# Substitutions in a minibinder against a Replication factor-A carboxy-terminal domain protein

The target was the Replication factor-A carboxy-terminal domain protein of *Medicago truncatula*.

Target sequence: MSIIMATVDQYVTDDGWWFLSCICHEQVVPDSPAYYCERCNKHVLMITPRFRITFHVTDNTGSATFLMHDSVAAEFFGIPCSKMLEFGENVGMSSYVPDELLNMVGKCYLFKVFSKVGAGCDGEKCYPISKINDDEELLGRFKRHNSVVIKLDTPSVSKYMSILEKLH

Starting binder sequence: MEELIPPQTLAELKQSAFLSKAQAGQVMAKIERNARTGGATPEQQEKLRRTYDLLMSQYAQIMAAIERREQ

This is the structural model for those sequences.
Amino acid sequence: MSIIMATVDQYVTDDGWWFLSCICHEQVVPDSPAYYCERCNKHVLMITPRFRITFHVTDNTGSATFLMHDSVAAEFFGIPCSKMLEFGENVGMSSYVPDELLNMVGKCYLFKVFSKVGAGCDGEKCYPISKINDDEELLGRFKRHNSVVIKLDTPSVSKYMSILEKLH
Amino acid sequence: MEELIPPQTLAELKQSAFLSKAQAGQVMAKIERNARTGGATPEQQEKLRRTYDLLMSQYAQIMAAIERREQ
């Protein structure tokens, strides 16, 4: 696990911001008039939209791609994916991106990320987010701890213990 | 021949119709993005188009079933 303060440079649109899942949480494929789950090896009726959001992030030392999974996104936005989709229903457009997602672009956050490339990344370095925080006081504390020490990719645990407790 | 899935309620049909149309929108957005950027082969674009057509056909079938249930 690593704690990184970074700015969201862009929302990566390649795979959208949500997908349809089986109750086993795997992505399903359409197989008219229903969906098919390869993990369960059967057609399924119970499908659930889930967040899957990819961000390109930057700081003063470099860039990375972060993946925000459903549970983290639902907690951060305060609503489940199905509710966010309902808001866009009246748009009826070929693509819809919620303002909540677009409003993250250009903003700085504290990310708690897994140090290894996660599932669902398309051959790029993609670090799954465990926690995201936009609290100005927490960001300020992180800046002060880092004003003397450098690197994005491996902050010392002892240097960031108070911040880790807040992100916990 | 057995039914592969249990019969759906009206509420389940409405949810399925909504999600099918929403997913078709995602596929169309990807088709359009690829056209602007040139980031996909003609074969990849054709596969996406077939997926879009499948989802829109599925949507139409579900909507017809909803209309029958509501009458």
């Amino acid at each position: 696990m690593s704690i990184i303060m970074a700015t969201v440079d862009q929302y990566v649109t390649d795979d959208g911001w949500w997908f349809l899942s089986c109750i086993c949480h795997e992505q399903v494929v359409p197989d008219s008039p229903a969906y098919y789950c390869e993990r369960c090896n059967k057609h399924v009726l119970m499908i659930t939209p889930r967040f899957r959001i990819t961000f390109h992030v930057t700081d003063n030392t470099g860039s990375a791609t972060f993946l925000m999974h459903d549970s983290v996104a639902a907690e951060f936005f305060g609503i489940p994916c199905s509710k966010m989709l309902e808001f866009g229903e009246n748009v009826g457009m070929s693509s819809y991106v919620p303002d909540e997602l677009l409003n993250m672009v250009g903003k700085c956050y504290l990310f708690k990320v897994f140090s290894k490339v996660g599932a669902g990344c398309d051959g790029e370095k993609c670090y799954p987010i465990s926690k995201i925080n936009d609290d100005e006081e927490l960001l300020g504390r992180f800046k002060r701890h880092n004003s003397v020490v450098i690197k994005l990719d491996t902050p010392s645990v002892s240097k960031y213990m108070s911040i880790l407790e807040k992100l916990h | 021949m057995e039914e592969l899935i249990p019969p759906q309620t009206l509420a389940e049909l409405k949810q399925s119709a909504f999600l099918s149309k929403a997913q078709a929108g995602q596929v169309m957005a990807k088709i359009e993005r690829n056209a602007r950027t040139g980031g996909a082969t003609p074969e990849q674009q054709e596969k996406l188009r077939r997926t879009y057509d499948l989802l829109m056909s599925q949507y139409a079938q579900i909507m017809a079933a909803i209309e029958r249930r509501e009458q």

All structures were predicted, and every effect on binding was judged computationally from the modelled interface rather than measured.

## The target's Asp14 loop and the surface from Trp18 to Tyr35

The first mutant carried valine in place of binder Arg33, which formed a salt bridge with target Asp14 and hydrogen bonds to the backbone of Thr13 and Asp14. Predicted binding was essentially unchanged, and the starting design remained the parent sequence. Valine made no lasting contact, but binder Lys30 gained a hydrogen bond to the Asp14 backbone, which may have compensated.

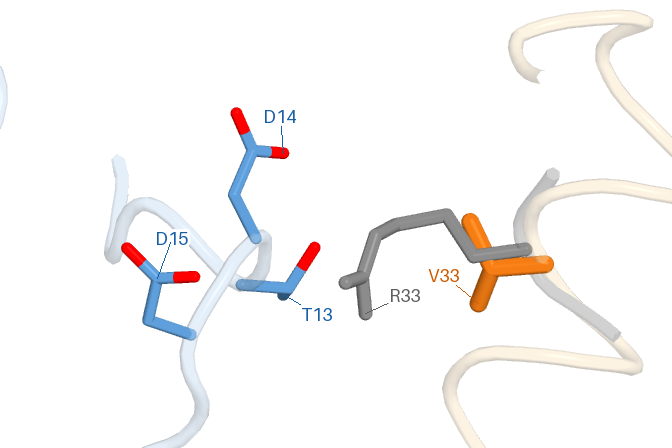
Valine (orange) in place of binder Arg33 (gray), with target Thr13, Asp14 and Asp15 in blue. These views use one predicted model apiece and draw its polar contacts as dashes; the text follows the consensus of the predictions, so the two can differ.

Lysine in place of binder Leu4 was combined with tyrosine in place of Leu54. Leu4 had no stable partner, while Leu54 rested against target Pro30. The pair was expected to reduce affinity and was dropped. Lys4 stayed free of the target, whereas Tyr54 reached target Pro30, Asp31 and Ser32 and hydrogen-bonded to the Ser32 backbone. These added contacts did not explain the loss, which could not be assigned to either substitution.

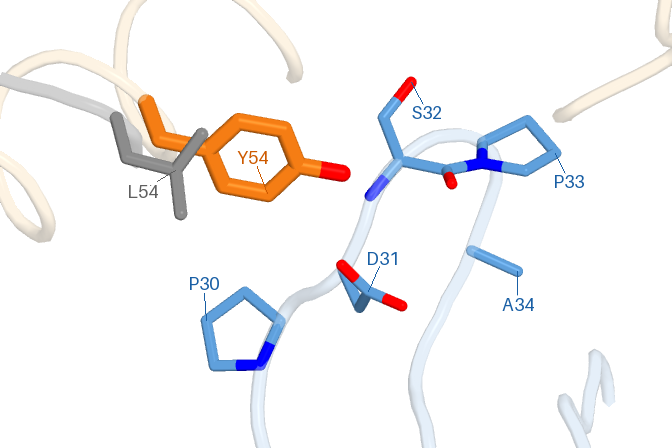
Tyrosine in place of binder Leu54, with target Pro30 through Ala34.

Alanine was tested in place of Leu19, a residue of binder helix 2 that nestled against target Leu20, Ile47 and Pro49. Predicted binding was far weaker, so leucine stayed. The mutant could not be placed reliably on the target, suggesting that a methyl group was too small to anchor the helix on this hydrophobic patch.

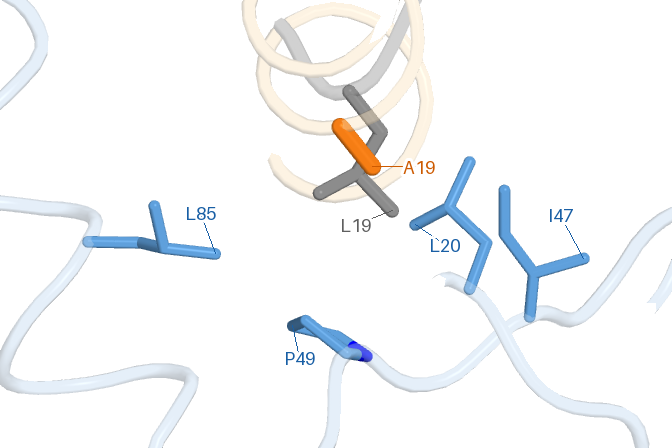
Alanine in place of binder Leu19, with target Leu20, Ile47, Pro49 and Leu85.

Another mutant had histidine in place of binder Ala22, which lay against target Trp18. It scored below the parent sequence and was set aside. Histidine still touched Trp18 and also reached target Leu85, but a bulky, polar ring probably suited the space between these hydrophobic side chains less well than a methyl group.

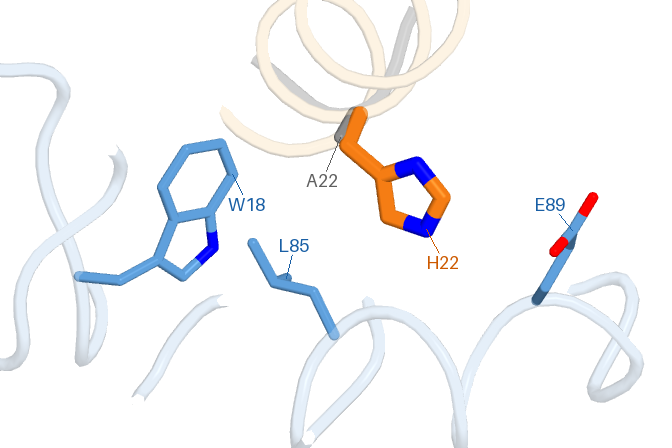
Histidine in place of binder Ala22, with target Trp18, Leu85 and Glu89.

On binder helix 3, tryptophan was introduced in place of Gln58, a hydrogen-bond partner of target Tyr35. Predicted binding was improved, and this mutant became the parent sequence. Trp58 spread over target Pro30, Pro33, Ala34 and Tyr35, and binder Leu55 also came to rest on Tyr35. Covering this largely nonpolar surface with a broad indole ring was apparently worth more than the glutamine's hydrogen bond.

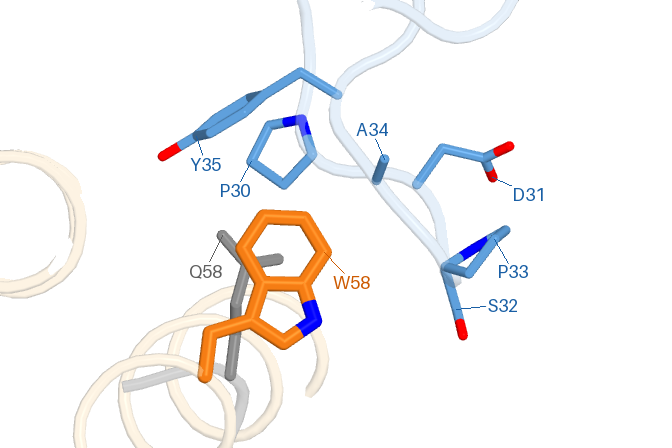
Tryptophan in place of binder Gln58, with target Pro30 through Tyr35.

Proline in place of binder Ala22 again altered the residue facing target Trp18. The substitution was expected to hurt binding severely and was not kept. The Trp18 contact persisted and binder Gln23 settled against target Tyr35, but binder Phe18 lost contact with target Val91. Proline lacks the amide hydrogen needed for helical hydrogen bonding, so it may have distorted helix 2.

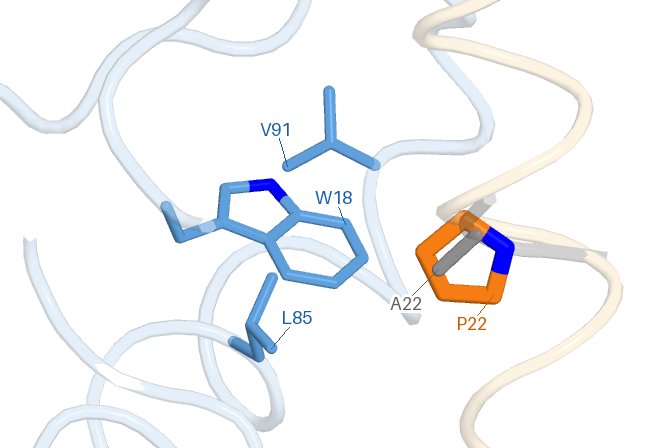
Proline in place of binder Ala22, with target Trp18, Leu85 and Val91.

A double mutant had tyrosine in place of binder Gln15, which lacked a stable contact, and glutamine in place of Trp58, which covered target Pro30, Pro33, Ala34 and Tyr35. Predicted binding was reduced, and neither was retained. Tyr15 met target Glu86, but Gln58 only grazed the tryptophan's site, and binder Glu32 lost its hydrogen bond to target Ser94. Removal of the indole was the likelier cause, although this mutant did not isolate it.

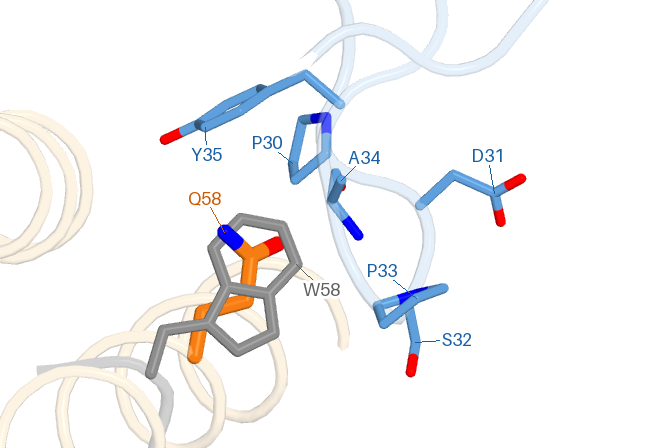
Glutamine in place of binder Trp58 in the Tyr15 mutant, with target Pro30 through Tyr35.

Asparagine was then put in place of binder Leu19, the partner of target Leu20, Ile47 and Pro49. This mutant scored far below the parent sequence and was discarded. Asn19 held only the Leu20 contact, while binder Leu4 newly touched target Pro33. Together with the alanine result, this suggested that position 19 needed both bulk and hydrophobicity.

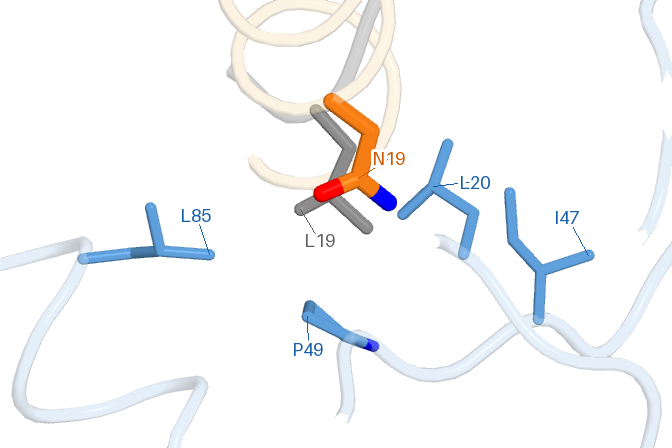
Asparagine in place of binder Leu19, with target Leu20, Ile47, Pro49 and Leu85.

Glutamine in place of binder Leu54 changed a side chain that by then lay along target Pro30, Asp31 and Ser32. Predicted binding was greatly reduced, and leucine was kept. Gln54 made only a glancing contact with Pro30, probably because its polar amide was a poor partner for the nonpolar proline ring.

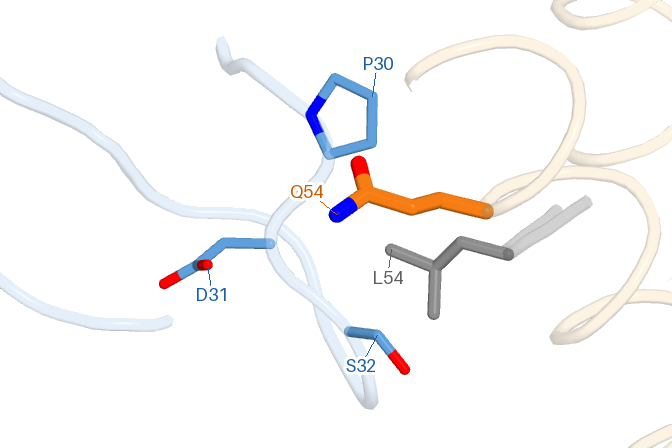
Glutamine in place of binder Leu54, with target Pro30, Asp31 and Ser32.

## The center and flanks of binder helix 2

Valine was examined in place of binder Ala29, which touched target Ser94. No appreciable change in affinity was predicted, and the parent sequence stood. Valine contacted the neighboring target Ser95 instead, and this polar stretch of loop presumably offered little to a larger hydrophobic group.

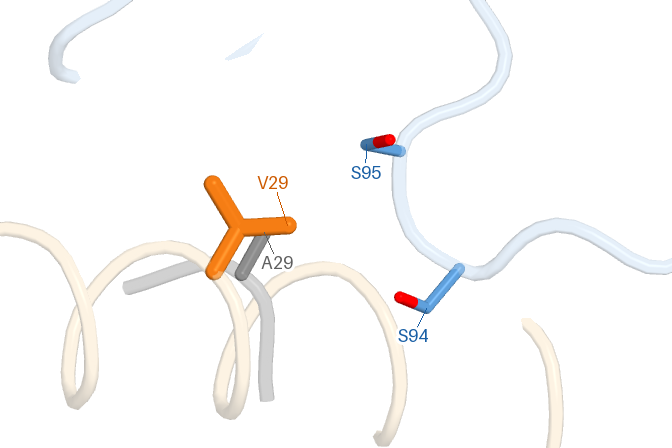
Valine in place of binder Ala29, with target Ser94 and Ser95.

Valine in place of binder Ser20 came together with histidine in place of Gln23. Ser20 had brushed target Tyr35, while Gln23 hydrogen-bonded to it and leaned on target Leu20. The pair was expected to enhance affinity, and both entered the parent sequence. Val20 still only skimmed Tyr35, whereas His23 preserved the glutamine's interactions and added packing against target Pro30 and Tyr35. A ring able to both pack and hydrogen-bond offered a plausible explanation, though the two substitutions were not separated.

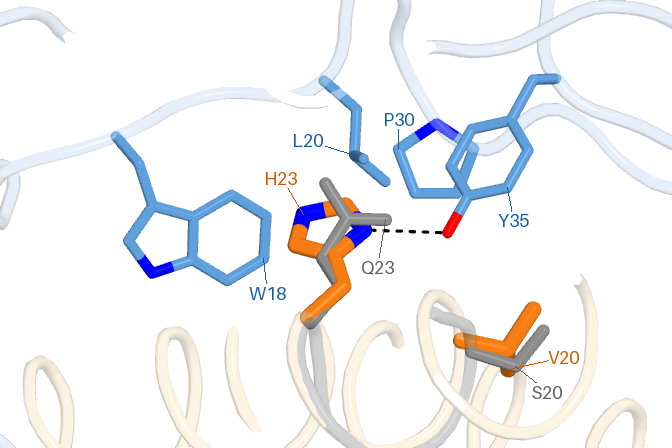
Histidine in place of binder Gln23 and valine in place of Ser20, with target Trp18, Leu20, Pro30 and Tyr35.

The next mutant had arginine in place of binder Gln15, which lightly touched target Glu86. It scored about level with the parent sequence and was not adopted. Arg15 hydrogen-bonded to the backbone of target Ile47, a gain perhaps offset by the cost of ordering a long, well-solvated side chain.

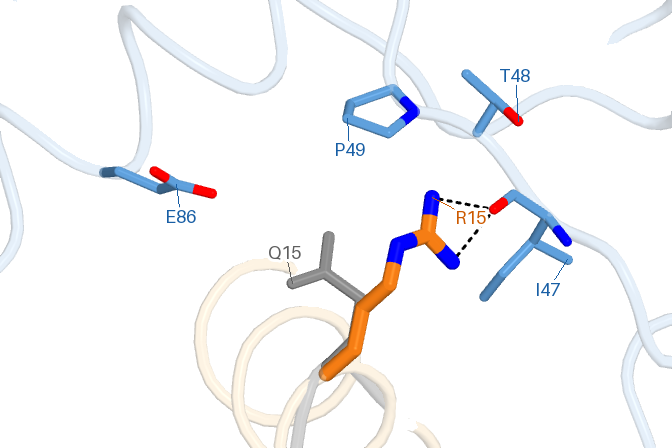
Arginine in place of binder Gln15, with target Ile47, Thr48, Pro49 and Glu86.

Leucine was tried in place of binder His23, which contacted target Leu20, Pro30 and Tyr35 and hydrogen-bonded to the tyrosine. Predicted binding was much weaker, so histidine remained. Leu23 touched only Pro30, although binder Trp58 gained a contact with target Ser32. Glutamine and histidine had both bonded to Tyr35, suggesting that hydrophobicity alone could not replace a polar partner here.

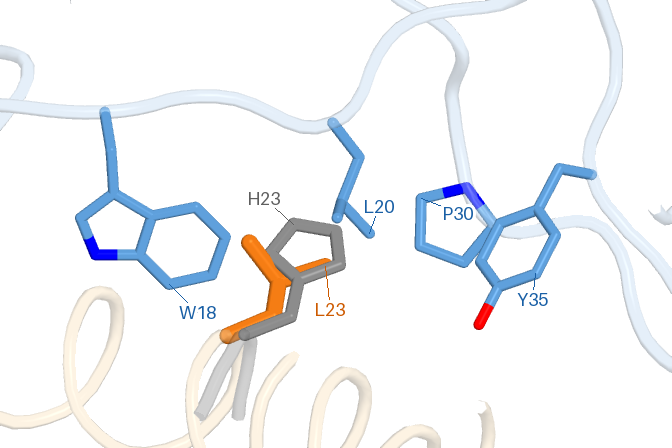
Leucine in place of binder His23, with target Trp18, Leu20, Pro30 and Tyr35.

## The target surfaces around Leu45 and Pro33

In binder helix 1, lysine was introduced in place of Pro6, which sat against target Leu45. This mutant scored above the parent sequence and replaced it. Lys6 had no persistent contact, but binder Met1 now met target Ala34 and Leu45, and binder Gln8 met target Met46. Meanwhile, binder Met28 left target Ser94, and binder Lys30 lost its salt bridge to target Asp15. The benefit was probably indirect, with removal of the proline letting the amino terminus settle differently.

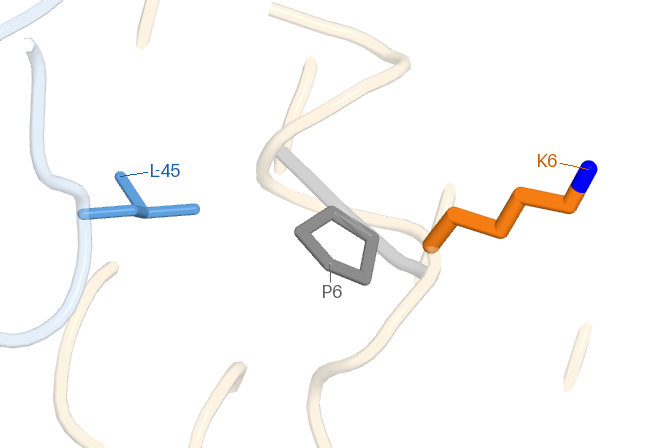
Lysine in place of binder Pro6, with target Leu45.

Serine in place of binder Gly25 was paired with glutamine in place of Trp58. Gly25 had grazed target Met93 and Ser94; Trp58 covered target Pro30, Asp31, Pro33, Ala34 and Tyr35 and hydrogen-bonded to the Pro33 backbone. Predicted binding was weaker, and the pair was rejected. Ser25 found no stable partner, Gln58 kept only the hydrogen bond, binder Met1 lost target Ala34 and Leu45, and binder Leu4 lost target His43. Lost tryptophan packing probably contributed, though an effect of serine could not be excluded.

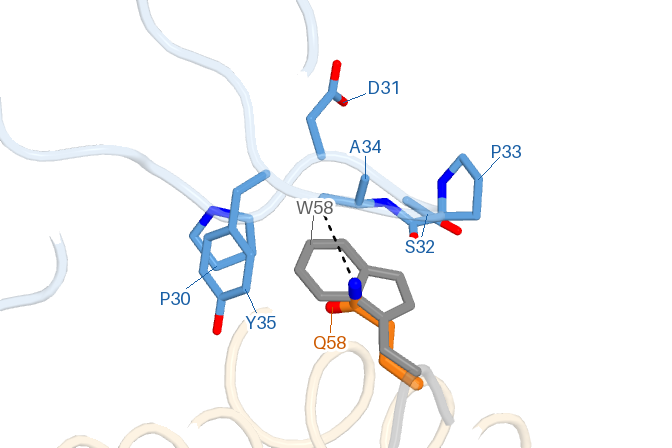
Glutamine in place of binder Trp58 in the Ser25 mutant, with target Pro30 through Tyr35.

Glutamine in place of binder Glu12, which contacted target Met46, was accompanied by histidine in place of binder Tyr59, which had no regular target partner. Predicted binding was about the same, and neither was carried forward. Gln12 maintained the Met46 contact, which apparently did not require a charge, and His59 remained unengaged.

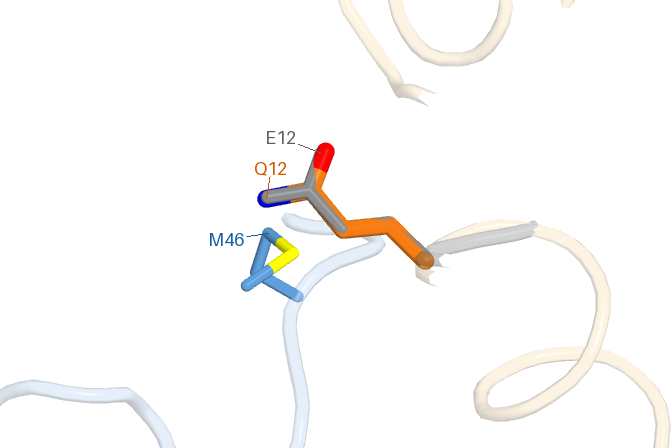
Glutamine in place of binder Glu12, with target Met46.

Another mutant combined tyrosine in place of binder Leu4 with alanine in place of Glu12. Leu4 had lain along target His43, Val44 and Leu45, and Glu12 against target Met46. The combination was expected neither to help nor to hurt, so the parent sequence was retained. Tyr4 exchanged Val44 for target Pro33 and Ala34, and Ala12 lost Met46. Binder Lys30 and Arg33 engaged target Asp15 and Asp14, respectively, while binder Trp58 lost its hydrogen bond to Pro33. These gains and losses may have cancelled.

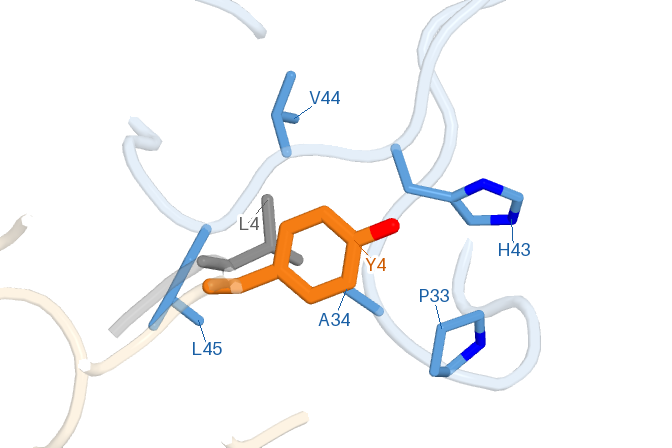
Tyrosine in place of binder Leu4, with target Pro33, Ala34, His43, Val44 and Leu45.

Glutamine in place of binder Trp58 was also tested alone, at the position spanning target Pro30, Asp31, Pro33, Ala34 and Tyr35. It was expected to reduce affinity, and tryptophan was kept. Gln58 hydrogen-bonded to the backbone of Pro33 and Ala34 but packed only against Pro33. Binder Met1 lost its contacts, binder Gln8 shifted from target Met46 to Leu45, and binder Lys30 regained its salt bridge with target Asp15. This isolated reversion supported the inference that broad packing mattered more here than additional hydrogen bonding.

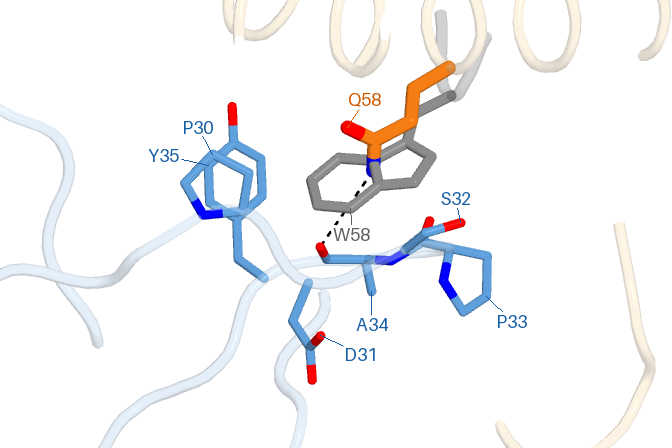
Glutamine in place of binder Trp58, with target Pro30 through Tyr35.

## The interface as a whole

The best design carried lysine in place of Pro6, valine in place of Ser20, histidine in place of Gln23 and tryptophan in place of Gln58. Its predicted binding was far stronger than that of the starting design, and its interface was modelled with confidence.

Final binder sequence: MEELIKPQTLAELKQSAFLVKAHAGQVMAKIERNARTGGATPEQQEKLRRTYDLLMSWYAQIMAAIERREQ

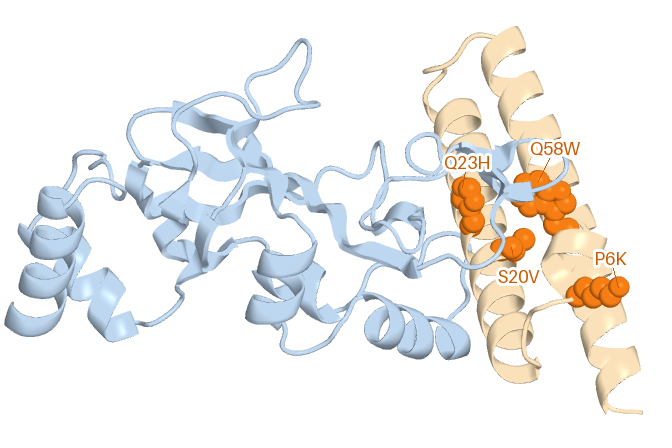
The final complex, with the target in pale blue, the binder in pale orange and side chains that differ from the start as orange spheres.

The predictions favored a binder that covered the target's nonpolar surface from two helices. On helix 2, they favored a substantial hydrophobic residue, Leu19, against target Leu20, Ile47 and Pro49; a small, helix-compatible Ala22 against target Trp18; and a residue at 23 able to both pack and hydrogen-bond with target Tyr35, as histidine did alongside binder Val20. On helix 3, they favored nonpolar Leu54 near target Pro30 and a large aromatic, Trp58, across target Pro30 to Tyr35. In helix 1, lysine was preferred to proline at position 6, probably for conformational reasons.

The predictions argued against small or polar residues at binder position 19, histidine or proline at 22, leucine at 23, and glutamine at 54 or 58. Single substitutions at positions 15, 29 and 33 made little difference, and added contacts or hydrogen bonds did not by themselves ensure stronger predicted binding.